User: The target is the bacterial phosphoribosylformylglycinamidine synthase subunit PurS.

Target sequence: MKVKIYVTHKKGILDPQGKTVETALLSLGYKNISGVKIEKYIELEIDGKSKEEAEKQVKKMCDELLSNPIIEQYRFEVEQ

Starting antibody Fv, with heavy (HC) and light (LC) chains each numbered sequentially: VH: QVQLQQSGPRLVRPSQTLSLTCAISGDSISSTFAFWSWIRQSPSRGLEWLGRTYYYYVWVNDYAVSVKSRITVNPDTSRNQFTLQLNSVTPEDTALYYCARVPNRKGDKKGHYWGQGTLVTVSS VL: QSALTQPASVSGSPGQSITISCTGTSSDVGEYEFFTWYQQHPDKAPKVLLYYTDKRSSGVSSRFSGSKSGNTASLTISGLQAEDQADYHCSSHGDGGTVVFGGGTKLTVL

A model of the two together, with the target as the first chain:
């Protein structure tokens, strides 16, 4: 089963990478933009599990390693 | 077995820069599992978080609004330590200063630890 | 400006259980999470008891436990001992992922 994991900044958290990219875009002349964000997209495969078991495992992986819950949030999709 | 050892001057004159160092043993400052933080304590304001540094693809700093214009927290990967610099100090900056390792993921296995504390007096 | 409210004092007798509360009051934080509890004896550095709301630090007695309901975290001390007489602080996150502390609770063992 393929898993797609989206790890994003919580509301109000500074995103230094996003701000750096935004500043560079403004200097190139793209002056009508704002709110540039750089987030994480993680793909992986899980074998030999039901969809429900895979979802529990992905949640545990996100809680243990893939996200920093103080500054980030996550969502994921499990594809059959 | 993480230990945090603080060092630095205990007396600083007004308008000068307060500088403290926190040396880390039992972990790497580049750990993805930890924030490296500074906290101070005074009788009038209690415990006050000042800021942190941590590695997350790049080095990131977050600072308390109350000190943001005066504070810098720097990692030193070669010595496995981090520093606090607080510019333009006044007697109101007199406090016990602590460094801390704060776990930032539930999978962390090393824990939440504080240094021994350093009393810094700002006085003429 | 503390966003966390603690009672100023609590008291209990040896052998009893007591609970100290810590309540998030900022309207800008939807749900307070990841509470940390500290014990501080006079003239000593704070010692971390619990973090992530209910996870005991290494070497901390199982008499100390933590829980959360809504925006209120609770530290429970069972089998109260004279050595437990100390100040107790809590912390959690605030606006923009900053860290905020409660005002502290003085525990008296009678």
């Amino acid at each position: 089963m393929k898993v797609k994991i989206y790890v994003t900044h919580k509301k109000g958290i500074l995103d230094p990478q996003g701000k750096t990219v935004e500043t560079a875009l403004l200097s190139l002349g793209y002056k009508n933009i704002s709110g540039v964000k750089i987030e994480k997209y993680i793909e992986l495969e899980i074998d030999g599990k039901s969809k429900e078991e895979a979802e529990k495992q992905v949640k545990k992986m996100c809680d243990e390693l893939l996200s920093n819950p103080i500054i980030e949030q996550y969502r994921f999709e499990v594809e059959q | 077995q993480v230990q945090l050892q603080q060092s630095g001057p205990r007396l600083v004159r007004p308008s000068q820069t307060l500088s403290l160092t926190c040396a880390i043993s039992g972990d790497s400052i580049s750990s993805t599992f930890a924030f490296w933080s500074w906290i101070r304590q005074s009788p009038s304001r209690g415990l006050e978080w000042l800021g942190r540094t941590y590695y997350y693809y790049v080095w990131v700093n977050d600072y308390a609004v109350s000190v943001k214009s005066r504070i810098t927290v720097n990692p030193d990967t070669s010595r496995n330590q981090f520093t606090l610099q607080l510019n333009s100090v006044t007697p109101e900056d007199t406090a016990l200063y602590y460094c801390a390792r704060v776990p930032n993921r539930k999978g962390d296995k090393k824990g939440h630890y504080w240094g021994q504390g350093t009393l810094v007096t700002v006085s003429s | 400006q503390s966003a966390l409210t603690q009672p100023a004092s609590v008291s209990g007798s040896p052998g009893q259980s007591i609970t100290i509360s810590c309540t998030g009051t900022s309207s800008d934080v939807g749900e307070y999470e990841f509470f940390t509890w500290y014990q501080q004896h006079p003239d000593k550095a704070p010692k971390v008891l619990l973090y992530y709301t209910d996870k005991r630090s290494s070497g901390v007695s199982s008499r100390f436990s933590g829980s959360k309901s809504g925006n209120t975290a609770s530290l429970t001390i069972s089998g109260l001992q004279a050595e437990d007489q100390a100040d107790y602080h809590c912390s959690s996150h605030g606006d923009g992922g900053t860290v905020v502390f409660g005002g502290g609770t003085k525990l008296t063992v009678l």

Reply: All structures and binding effects here are computed predictions, not measurements.

User: What does LC F34->L do?

Reply: LC F34 rests against target P69. Predicted binding is essentially unchanged, so the starting design remains the reference. Leucine touches target P69 and I70, suggesting that either hydrophobic side chain suits this patch.

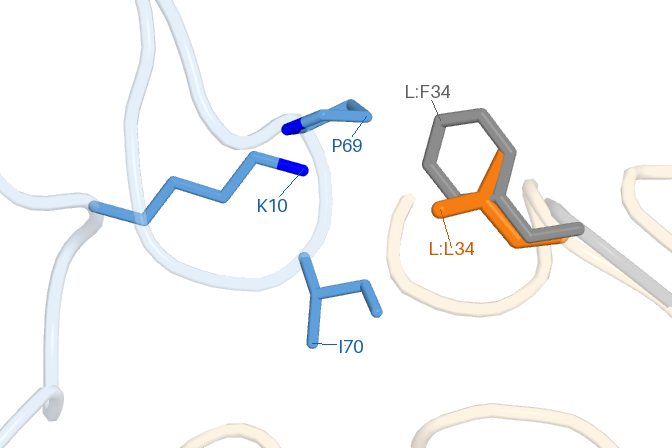
LC F34->L, with the old side chain gray, the new one orange, and target K10, P69 and I70 blue. The close-ups each come from a single predicted structure, whose polar contacts are dashed; the text follows the consensus of the predictions, so the two can differ.

User: And HC G107->T?

Reply: HC G107 forms a backbone-to-backbone hydrogen bond with target E64. This variant is expected to be a weaker binder and is set aside. It has no reliable modelled placement, but a branched side chain may hinder the close backbone approach that glycine allows.

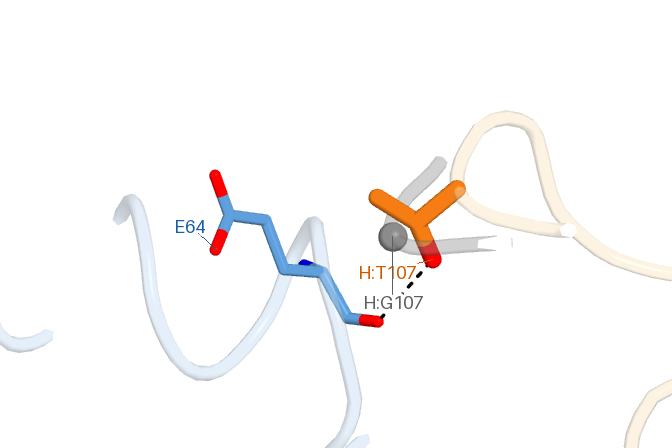
HC G107->T beside target E64.

User: What about LC G96->I?

Reply: LC G96 only grazes target G12 and I13. The substitution is predicted to leave stability about the same and is not kept. Isoleucine brushes the same residues just as lightly, so its bulk apparently adds little.

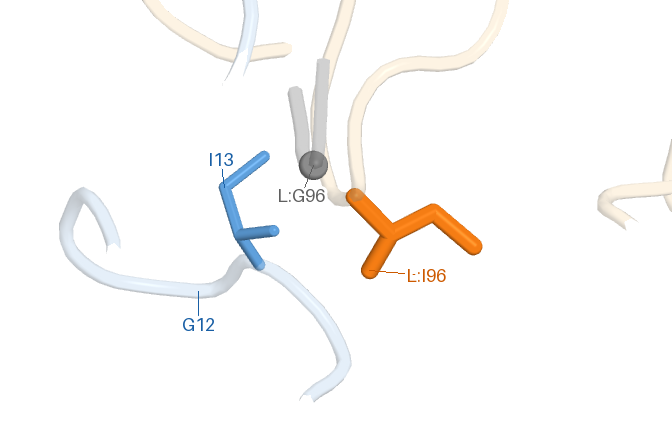
LC G96->I with target G12 and I13.

User: How does HC N104->W fare?

Reply: HC N104 lies against target N68. The variant is expected to bind about as well as the reference, which stays. Tryptophan spreads across target S67, N68, P69 and I70. Meanwhile, HC Y56 trades packing against target K40 for contact with N68 and a hydrogen bond to its backbone, and HC R105 loses its hydrogen bond to the target L65 backbone. Gains and losses may cancel.

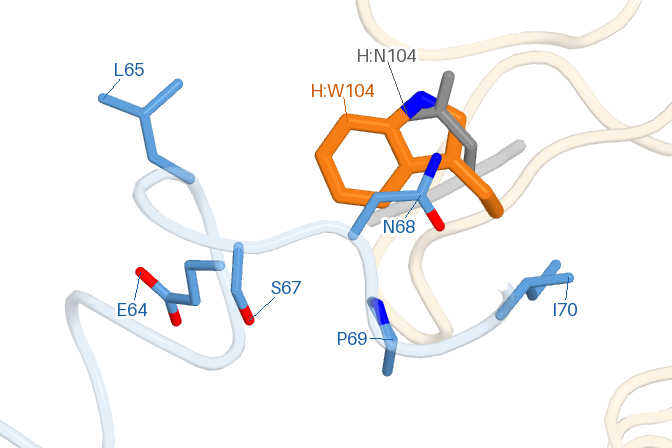
HC N104->W with target E64, L65 and S67 through I70.

User: What if HC V58->T and HC G107->T come together?

Reply: HC V58 skims target Q17, while HC G107 bonds to the backbone of target E64. The pair is predicted to destabilize the complex and is dropped. Its contacts are uncertain. HC G107->T, unfavorable alone, could account for the result, leaving the effect of HC V58->T unknown.

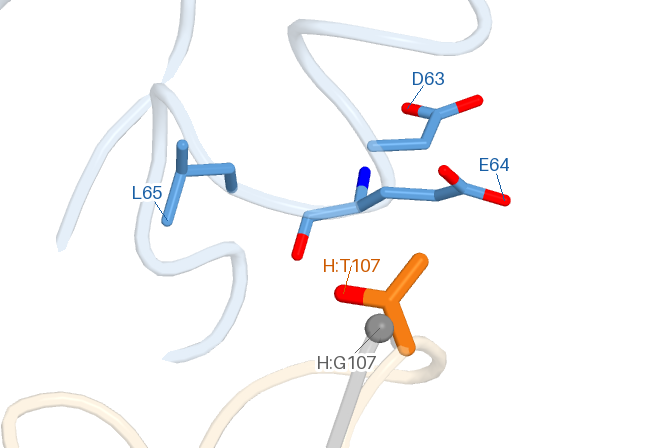
HC G107->T, overlaid on the reference pose, with target D63, E64 and L65.

User: What happens with HC W59->F?

Reply: HC W59 has no consistent contact with the target. The variant is expected to be a stronger binder and becomes the reference. Phenylalanine makes no lasting contact either, so the contacts do not explain the gain.

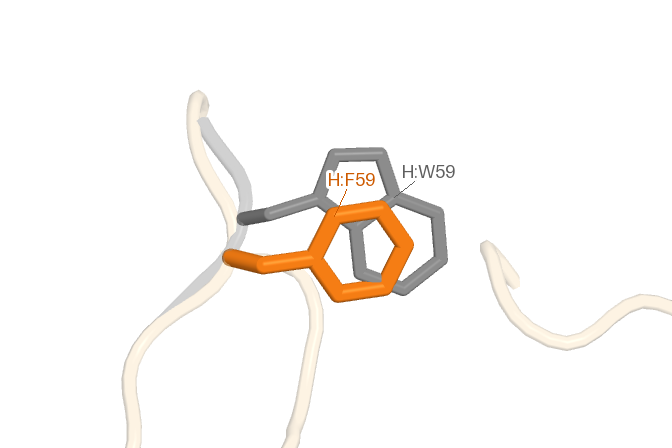
HC W59->F, with no target residue near enough to draw.

User: And HC Y57->G?

Reply: HC Y57 leans on target Q17 and K40. Removing its ring is predicted to stabilize the complex, and the substitution joins HC W59->F in the reference. Glycine has no persistent target contact. Perhaps its flexibility or small size lets the CDR-H2 loop settle more comfortably, outweighing the lost packing.

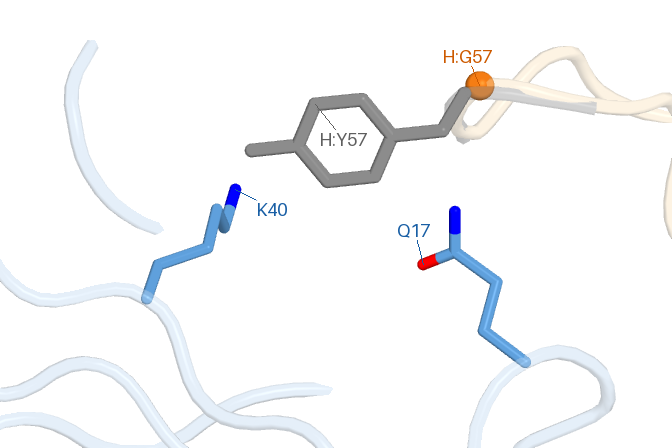
HC Y57->G with target Q17 and K40.

User: What does HC R105->S do?

Reply: HC R105 contacts target L65, S67 and N68 and hydrogen-bonds to the L65 backbone, while sitting near the similarly charged target K40. The variant is expected to be a much weaker binder, so arginine stays. Serine bonds to the target E64 backbone instead, and HC F35 gains contact with target I71. These probably cannot replace the long side chain's packing, even with the charge repulsion gone.

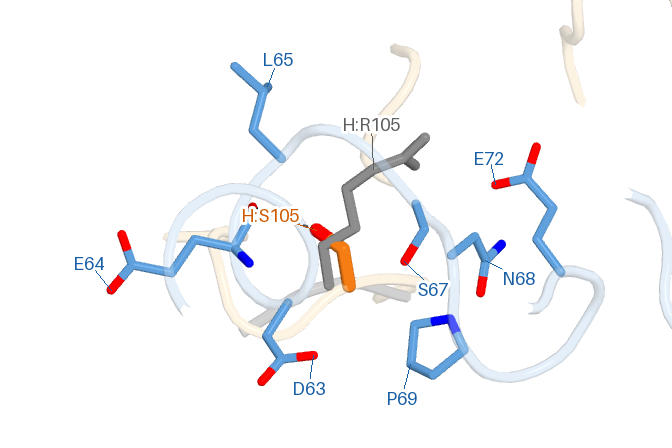
HC R105->S with nearby target residues, including E64, L65, S67 and N68.

User: How about HC Y56->K with LC Y32->Q?

Reply: HC Y56 touches target H9, K40, I71 and E72, hydrogen-bonding to E72, whereas LC Y32 has no regular target partner. Together, the substitutions are predicted to stabilize the complex, and both enter the reference.

The lysine forms a hydrogen bond with target H9 and a salt bridge with E72, both strand residues, while the glutamine finds no steady partner. HC R105 also exchanges contact with target S67 for E64 and is no longer close to target K40. Charge pairing is a plausible source of the gain, though neither substitution is tested alone.

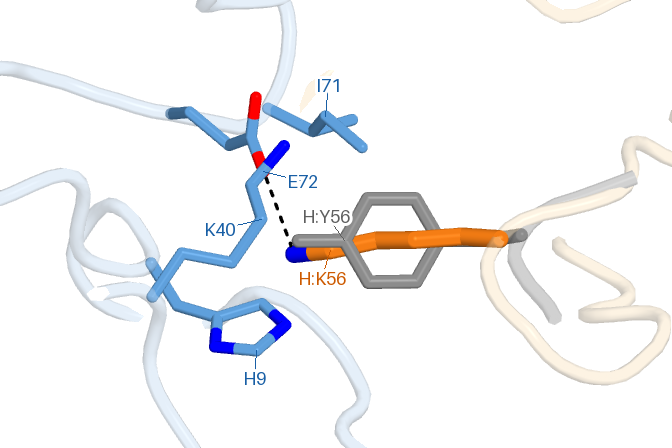
HC Y56->K with target H9, K40, I71 and E72.

User: What about HC R105->F?

Reply: HC R105 now lies along target E64, L65 and N68, still bonding to the L65 backbone. Phenylalanine is predicted to destabilize the complex greatly and is not adopted. No dependable binding geometry emerges. Taken with the serine variant, this suggests the site needs both reach and a hydrogen-bond donor, which arginine combines.

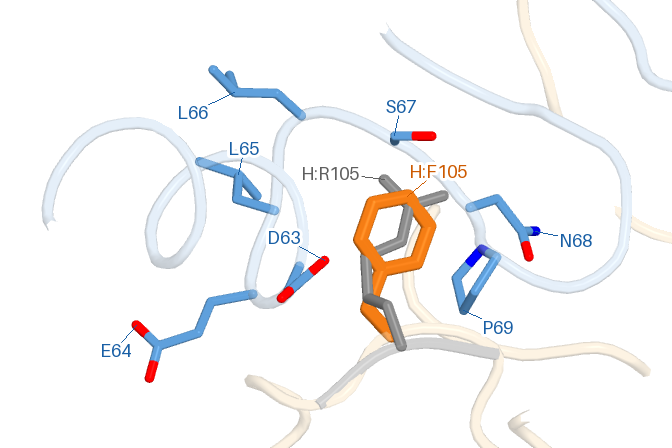
HC R105->F with target D63 through P69.

User: And HC P103->I together with HC G107->T?

Reply: HC P103 makes glancing contact with target I70, and HC G107 holds its backbone bond to target E64. A far weaker binder is expected, so the reference stands. The variant cannot be placed with confidence. Losing proline's rigidity might compound the threonine's effect on CDR-H3, but the reference has also changed, so the larger drop cannot be assigned to HC P103->I.

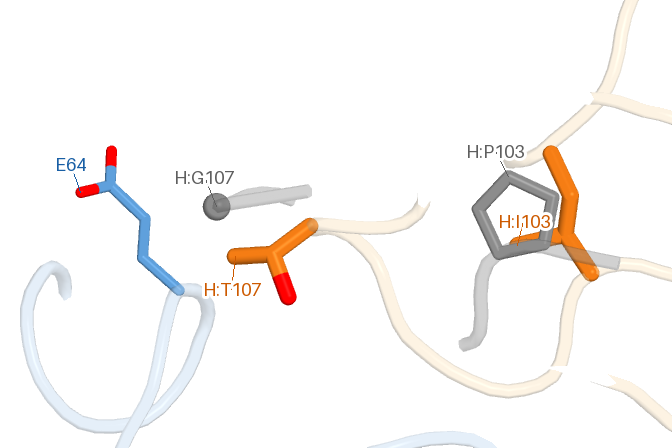
HC P103->I and HC G107->T with target E64.

User: How does HC F35->Y compare?

Reply: HC F35 presses against target I70. Adding the hydroxyl is predicted to destabilize the complex severely, and phenylalanine is retained. The new contacts are unresolved, but the hydroxyl may crowd this hydrophobic contact or be buried without a hydrogen-bond partner.

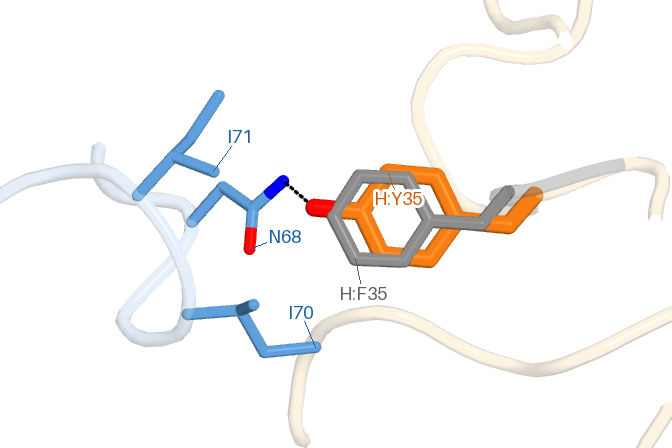
HC F35->Y with target N68, I70 and I71.

User: What happens with HC N104->Y?

Reply: HC N104 still meets target N68. This variant is expected to be a much weaker binder and is discarded. Its position on the target is uncertain. Size alone is a poor explanation, since the starting design tolerates tryptophan; the current reference may be less able to rearrange around this position.

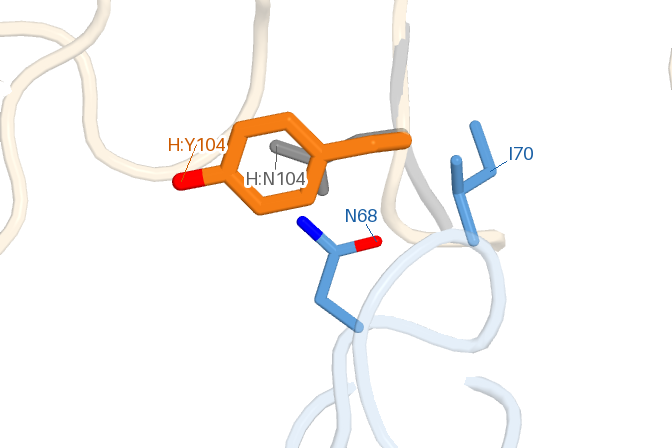
HC N104->Y with target N68 and I70.

User: And HC V60->L?

Reply: HC V60 nestles against target L14 and P16. The substitution is predicted to destabilize the complex sharply, so valine remains. Leucine keeps contact with target P16 but loses L14, suggesting that valine's compact shape matters as well as its hydrophobicity.

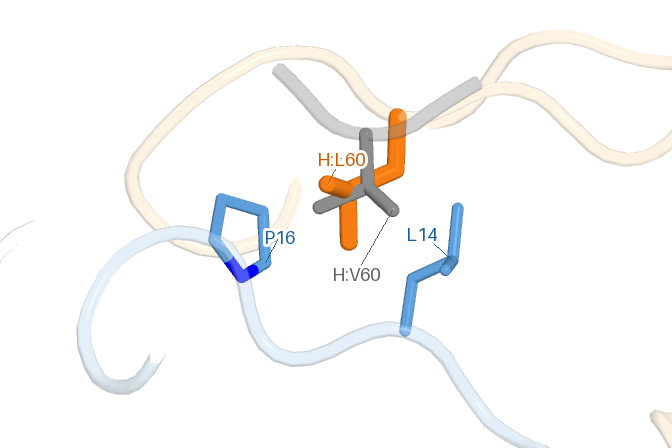
HC V60->L with target L14 and P16.

User: What does HC N104->L do?

Reply: It replaces the amide beside target N68 with a nonpolar group of similar size. The result is expected to be a far weaker binder, and the reference is unchanged. Leucine still touches target N68, but HC R105 loses contact with target E64 and again sits near the positive target K40. As with tryptophan, a change here seems to disturb the neighboring arginine, this time without extra packing to compensate.

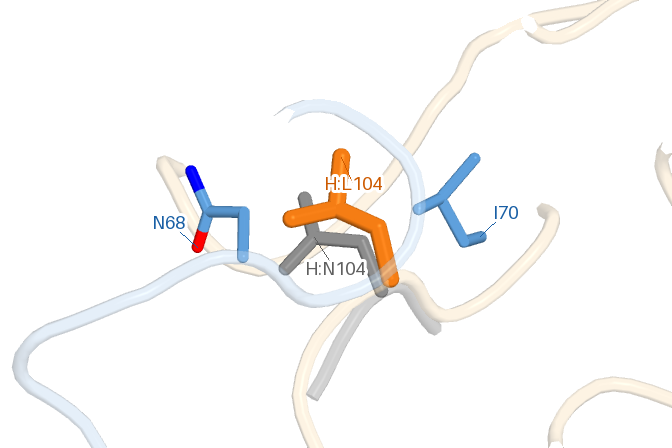
HC N104->L with target N68 and I70.

User: Which design is best overall, and what does this target want from a binder?

Reply: The best carries HC Y56->K, HC Y57->G, HC W59->F and LC Y32->Q. It is expected to be a much stronger binder than the start, with moderate confidence in its modelled interface.

Final sequences: VH: QVQLQQSGPRLVRPSQTLSLTCAISGDSISSTFAFWSWIRQSPSRGLEWLGRTYYKGVFVNDYAVSVKSRITVNPDTSRNQFTLQLNSVTPEDTALYYCARVPNRKGDKKGHYWGQGTLVTVSS VL: QSALTQPASVSGSPGQSITISCTGTSSDVGEQEFFTWYQQHPDKAPKVLLYYTDKRSSGVSSRFSGSKSGNTASLTISGLQAEDQADYHCSSHGDGGTVVFGGGTKLTVL

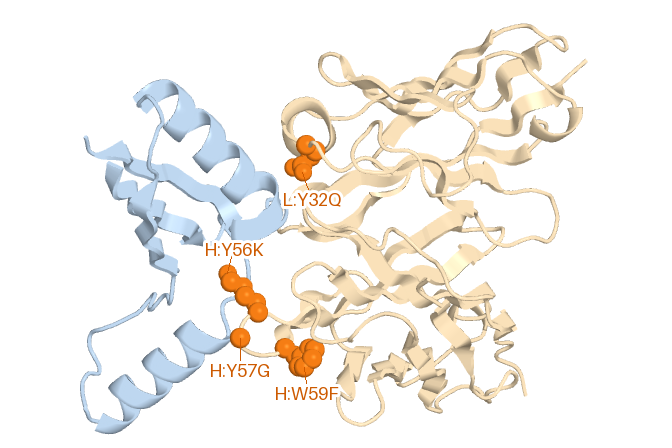
The final complex, with the target pale blue, the binder pale orange and side chains that differ from the start as orange spheres.

The predictions favor a CDR-H3 that closely follows target D63 through N68. HC K106 and G107 make backbone hydrogen bonds with target D63 and E64, HC R105 supplies a long side chain that packs and bonds to the target L65 backbone, and HC N104 sets a small amide against target N68.

They also favor well-fitted nonpolar and aromatic contacts: HC F33 on target L65, HC F35 and LC H93 on target I70, HC Y54 on target I71, HC V58 on target Q17, HC V60 on target L14 and P16, and phenylalanine or leucine at LC 34 on target P69. Elsewhere in CDR-H2, they prefer glycine at HC 57, phenylalanine at HC 59 and probably lysine at HC 56 facing target H9 and E72, though that lysine is seen only alongside LC Y32->Q.

They argue against threonine at HC 107, serine or phenylalanine at HC 105, and tyrosine or leucine at HC 104. Even the conservative-looking HC F35->Y and HC V60->L carry large predicted costs.